The target was a cyclase/dehydrase from Acidiphilium.

Target sequence: MASCRIERRLAIPVAAAYDLIADIESYPRFVPFWLSATILERTARRMTVRQAVSIMGLRMDFVSAATLDPPHRIAIRSASHPFRDFALSWSLREMRPAATLIRAELAVEFDSRPLDAMASRLVPVLLWRVVAAFEREARGRAAHPARR

Starting minibinder sequence: MAKLTKEEKKAEKKERKLMKKQLKKHLKKYKKAKKKGKKFIATIYVDPDADGGYYEPLMELNADQFLVFKAAFEAD

All structures and outcomes described here were predicted computationally and have not been verified by measurement.

Candidate 1 carried Met1→Arg/Gln65→Gly. In the starting binder, the initial reference, loop residue Met1 rested against target Arg136, while Gln65 in helix 2 touched target Pro124 and hydrogen-bonded to the backbone of target Ser120. So mutated, the binder was predicted to bind far less strongly. It could not be placed reliably on the target. Glycine lacks a hydrogen-bonding side chain and tends to destabilize helices, although either mutation could have been responsible.

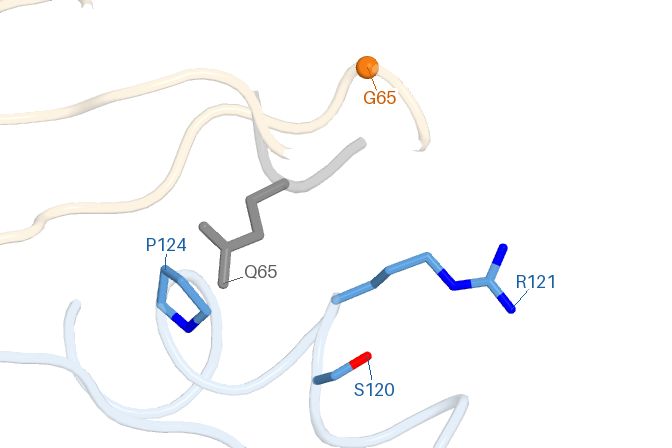
Gln65→Gly on the reference pose, with the old side chain in gray, the new residue in orange and target Ser120, Arg121 and Pro124 in blue. The close-ups each come from a single predicted structure, whose polar contacts are dashed; a bond that most other predictions lack is treated as absent in the text.

Candidate 2 carried Glu8→Tyr/Leu61→Lys. Glu8 in binder helix 1 had contacted target Arg139, partly through a backbone hydrogen bond, and Leu61 in strand 2 had lain against target Pro124. The pair appeared to hurt modelled binding severely. No dependable pose emerged, but placing charged lysine against a nonpolar proline ring may have contributed.

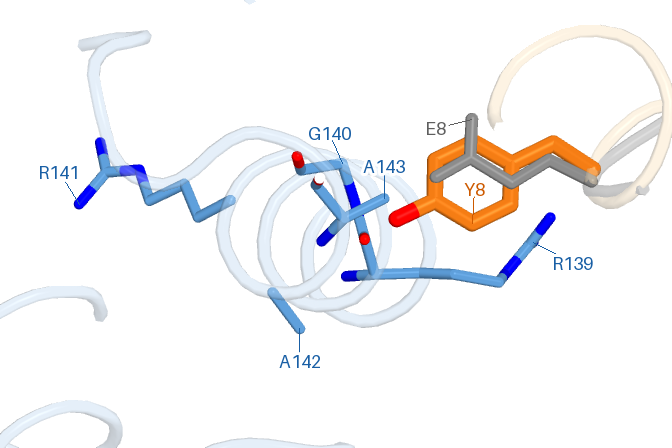
Glu8→Tyr on the reference pose, with target residues Arg139 to Ala143.

Candidate 3 carried Asp47→Ala/Met59→Trp. Binder loop residue Asp47 had formed salt bridges with target Arg8 and Arg9, and Met59 in strand 2 had touched target Cys4, Ile6 and Pro124. With these mutations, predicted affinity fell sharply. The binding mode was uncertain; the lost charge and the bulk of tryptophan were both plausible causes.

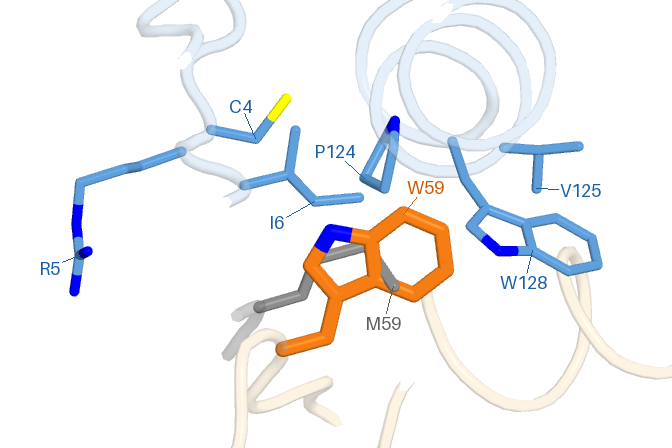
Met59→Trp, with target Cys4, Ile6, Pro124 and Trp128.

Candidate 4 carried Leu58→Ile/Phe73→Val. Leu58 in binder strand 2 had contacted target Glu7, and Phe73 in helix 2 had leaned on target Trp128. Compared with the reference, the candidate showed little change in predicted affinity and was not retained. Ile58 reached target Ile6 as well as Glu7, Val73 only grazed target Trp128, and binder Val46 lost its backbone hydrogen bond to target Arg8. Gains and losses may have cancelled.

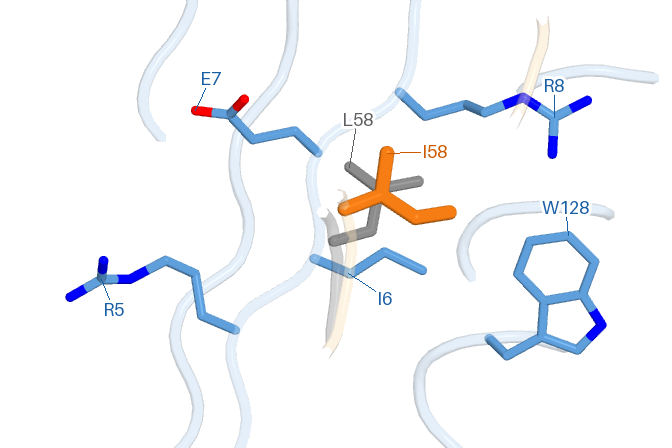
Leu58→Ile, with target Arg5 to Arg8 and Trp128.

Candidate 5 carried Tyr55→Ser, at a strand 2 position that had only brushed target Arg9. The predicted effect on binding was negative. Ser55 made no lasting contact and the binder shifted, its N-terminal loop meeting target Ala11 and Arg96 while its Glu12 and Glu15 lost salt bridges to target Arg136 and Arg8, respectively. Tyrosine may have helped position the strand despite its marginal contact.

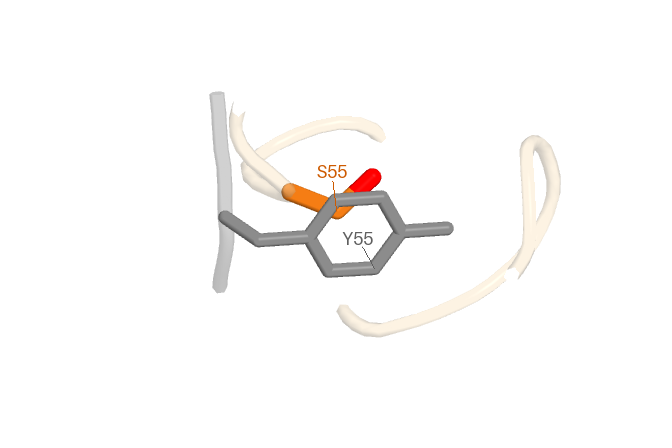
Tyr55→Ser, with the reference binder superimposed on the candidate's pose.

Candidate 6 carried Met1→Ile/Gln65→Val, replacing the residues that had met target Arg136 and target Ser120 and Pro124, respectively. Thus altered, the binder was expected to bind much less strongly. No reliable pose was found. Like glycine, valine cannot reproduce glutamine's side-chain hydrogen bond, but Met1 had again changed alongside it.

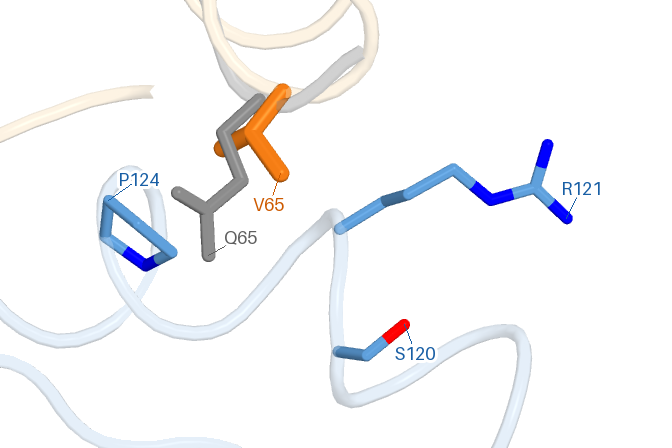
Gln65→Val on the reference pose, with target Ser120, Arg121 and Pro124.

Candidate 7 carried Thr5→Tyr/Glu56→Met. Binder loop residue Thr5 had touched target His144, and Glu56 in strand 2 had paired with target Arg5 while lying near the like-charged target Glu7. The mutations seemed to matter little for predicted binding and were not kept. Tyr5 had no stable contact, whereas Met56 lay against target Glu7, Arg8 and Leu101. New packing and relief of repulsion may have offset the lost polar interactions.

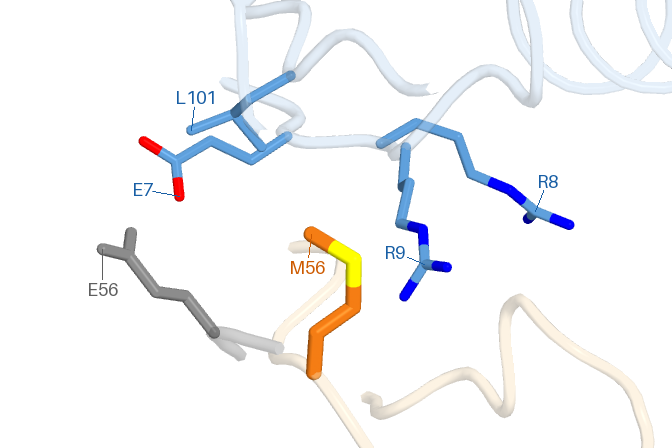
Glu56→Met, with target Glu7, Arg8, Arg9 and Leu101 and the reference binder superimposed on the candidate's pose.

Candidate 8 carried Pro57→Ile/Leu58→Ile in strand 2, where Pro57 had scarcely reached target Arg5 and Leu58 had contacted target Glu7. With this modification, predicted affinity rose, and the candidate became the reference. Ile57 packed against target Arg8 and Trp128, Ile58 formed a main-chain hydrogen bond with target Glu7, and binder Met19 gained contact with target Trp128. Replacing proline, which lacks a backbone NH, with strand-favoring isoleucine probably eased pairing with the target strand, although neither mutation was tested alone.

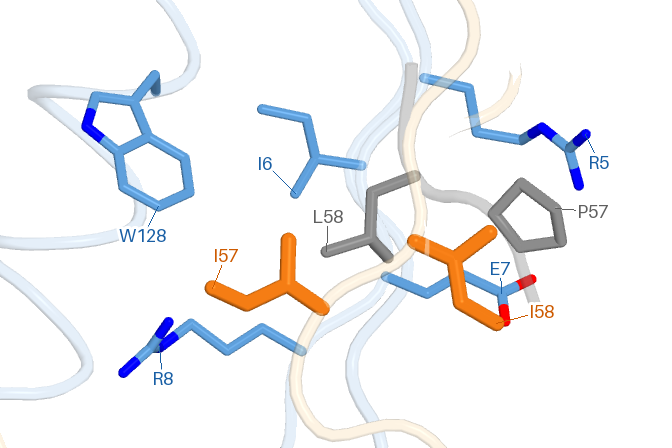
Pro57→Ile/Leu58→Ile, with target Arg5 to Arg8 and Trp128.

Candidate 9 carried Met59→Gln, replacing a side chain that now rested on target Ile6 and Trp128. Relative to the reference, it showed a gain in predicted affinity and was carried forward. Gln59 lay against target Arg5 and hydrogen-bonded to it through both main chain and side chain. Binder Tyr55 and Ile57 also gained main-chain bonds to target Arg9 and Glu7, respectively. The polar residue apparently favored more extensive strand pairing, outweighing the lost hydrophobic contacts.

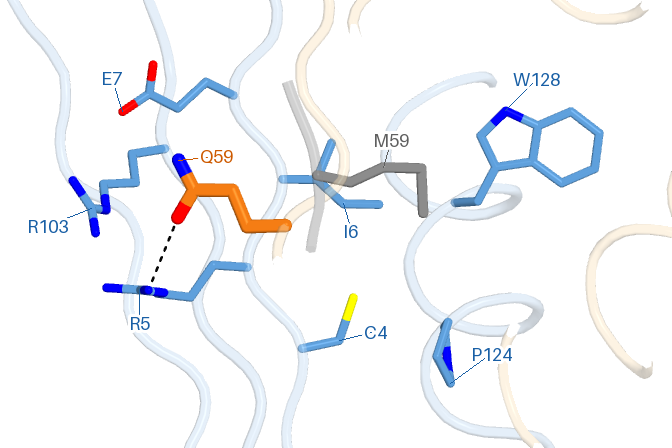
Met59→Gln, with target Arg5, Ile6, Glu7 and Trp128.

Candidate 10 carried Met19→Ala/Ala72→Gln. Met19 in binder helix 1 had only skimmed target Trp128, and Ala72 in helix 2 had sat against target Val125. The computed effect on binding was strongly negative. The complex could not be modelled with confidence. Glutamine may have crowded a close nonpolar contact, or shortening Met19 may have loosened the binder's own fold.

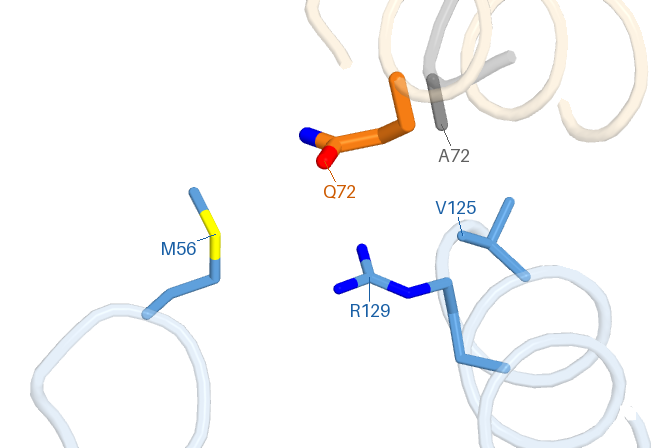
Ala72→Gln, with target Met56, Val125 and Arg129.

Candidate 11 carried Glu15→Ile/Leu61→Tyr. Glu15 in binder helix 1 had formed a salt bridge with target Arg8, and Leu61 had touched target Pro124. Once mutated, the binder was predicted to bind far more weakly. Its placement was unresolved. The missing charge, a poor fit of the larger aromatic ring, or both could have accounted for this.

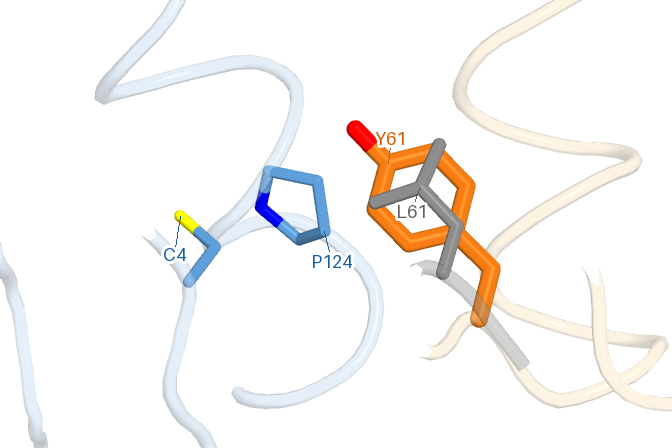
Leu61→Tyr, with target Cys4 and Pro124.

Candidate 12 carried Tyr45→Arg/Gly52→Asn. Tyr45 in binder strand 1 had made no persistent target contact, while loop residue Gly52 had formed a backbone hydrogen bond to target Arg9. The pair appeared to help modelled binding and entered the reference. Arg45 likewise made no steady contact and Asn52 only grazed target Arg9, so the mutated residues' contacts did not explain the gain. It may have been indirect, since binder Glu15 acquired a salt bridge to target Arg139 and binder Ile57 settled against target Glu7.

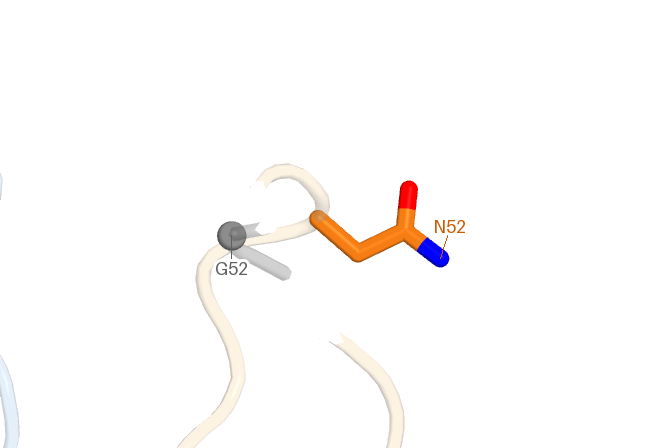
Gly52→Asn, with the reference binder superimposed on the candidate's pose.

Candidate 13 carried Gly53→Asn/Ile58→Leu. Binder loop residue Gly53 had made a backbone hydrogen bond to target Arg9, and Ile58 had packed against target Ile6. Against the reference, the candidate showed a large loss of predicted affinity. Asn53 barely reached target Arg8 and Arg9, while Leu58 bonded to the main chain of target Arg5 and touched target Glu7 and Arg103. Binder Tyr54 took over the hydrogen bond from Tyr55 to target Glu7, suggesting that the strand had slipped by one residue; either mutation could have caused this.

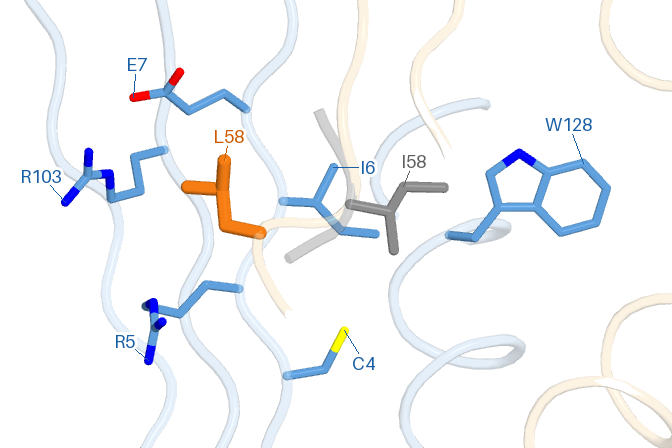
Ile58→Leu, with target Arg5, Ile6, Glu7 and Arg103.

Candidate 14 carried Glu8→Gln/Gln65→Ile. Binder Glu8 had lightly touched target Arg139, Gly140 and Ala143, while Gln65 had bonded to the backbone of target Ser120 and contacted target Arg121 and Pro124. Following these mutations, computed affinity dropped steeply. No trustworthy pose remained. Loss of the glutamine hydrogen bond was consistent with all three replacements at position 65, though each had come with a second mutation.

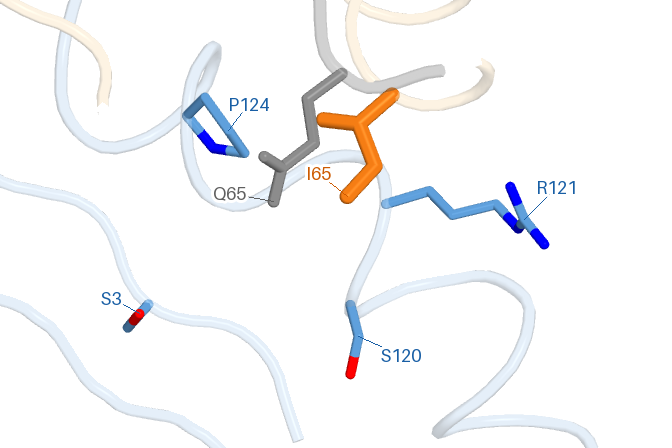
Gln65→Ile, with target Ser3, Ser120, Arg121 and Pro124.

Candidate 15 carried Glu56→Arg. In the reference, this glutamate had formed a salt bridge with target Arg8, hydrogen-bonded to target Trp128 and touched target Ile6. The predicted effect on binding was strongly negative. Arg56 met target Trp128 and paired with target Glu135 but lay close to target Arg8, and binder Tyr55 lost its hydrogen bonds to target Glu7 and Arg9. Charge repulsion probably disturbed the strand pairing. Methionine, tolerated earlier, was uncharged and had been tested before this arrangement arose.

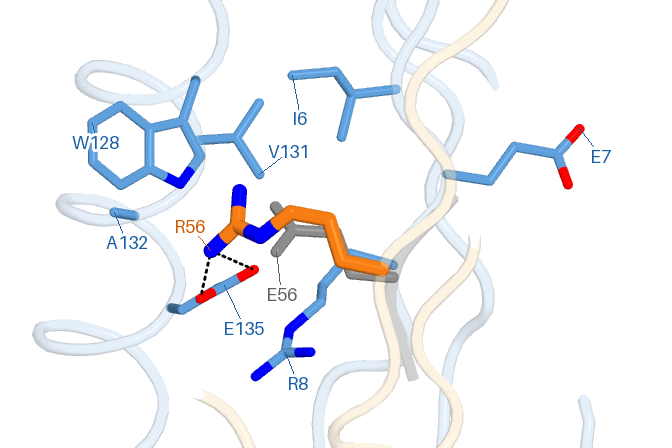
Glu56→Arg, with target Ile6, Arg8, Trp128 and Glu135.

Candidate 16 carried Asp49→Leu/Gln59→Met. Binder loop residue Asp49 had just reached target Arg9, and Gln59 had hydrogen-bonded to target Arg5. So modified, the binder was expected to bind far less strongly. Leu49 had no stable contact, Met59 only brushed target Cys4, and binder Tyr55 lost its hydrogen bond to target Glu7. Given candidate 9, losing glutamine was a likely cause, although Asp49→Leu may have contributed.

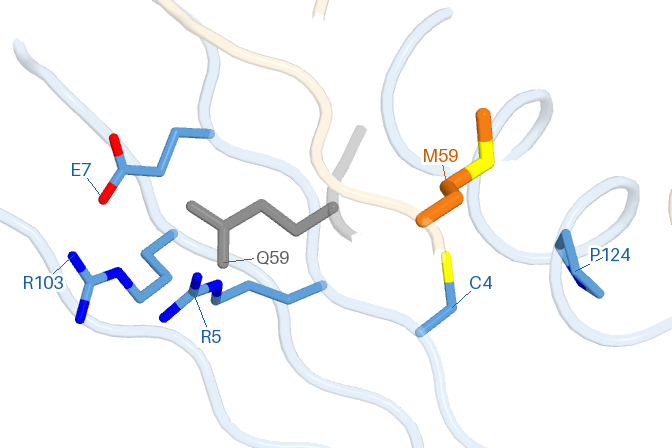
Gln59→Met, with target Cys4, Arg5, Glu7, Arg103 and Pro124.

The best design overall was candidate 12, which had accumulated Tyr45→Arg/Gly52→Asn/Pro57→Ile/Leu58→Ile/Met59→Gln. Its interface was modelled with confidence, and its predicted binding was far better than that of the starting design.

Final sequence: MAKLTKEEKKAEKKERKLMKKQLKKHLKKYKKAKKKGKKFIATIRVDPDADNGYYEIIQELNADQFLVFKAAFEAD

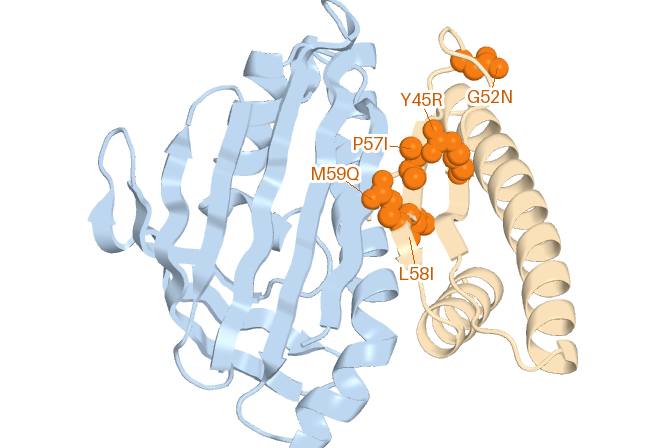
The final complex, with the target in pale blue, the binder in pale orange and side chains that differ from the start as orange spheres.

The predictions favored a binder whose residues 55 to 59 paired, backbone to backbone, with target Arg5, Glu7 and Arg9. The preferred strand had tyrosine at 55, glutamate at 56 facing target Arg8, β-branched isoleucines at 57 and 58, and hydrogen-bonding glutamine at 59. Against the target's helical surface, the best model kept nonpolar Leu61, Val68, Phe69, Ala72 and Phe73 over target Arg121, Pro124, Val125 and Trp128, with binder Gln65 bonded to target Ser120. Acidic binder residues Glu15 and Asp76 complemented the target's arginines. Single mutations argued against serine at 55, a positive charge at 56 and methionine at 59. Less conclusively, because the evidence came from paired mutations, the predictions also disfavored replacing Glu15, Gly53 or Gln65, placing lysine or tyrosine at 61, and enlarging Ala72.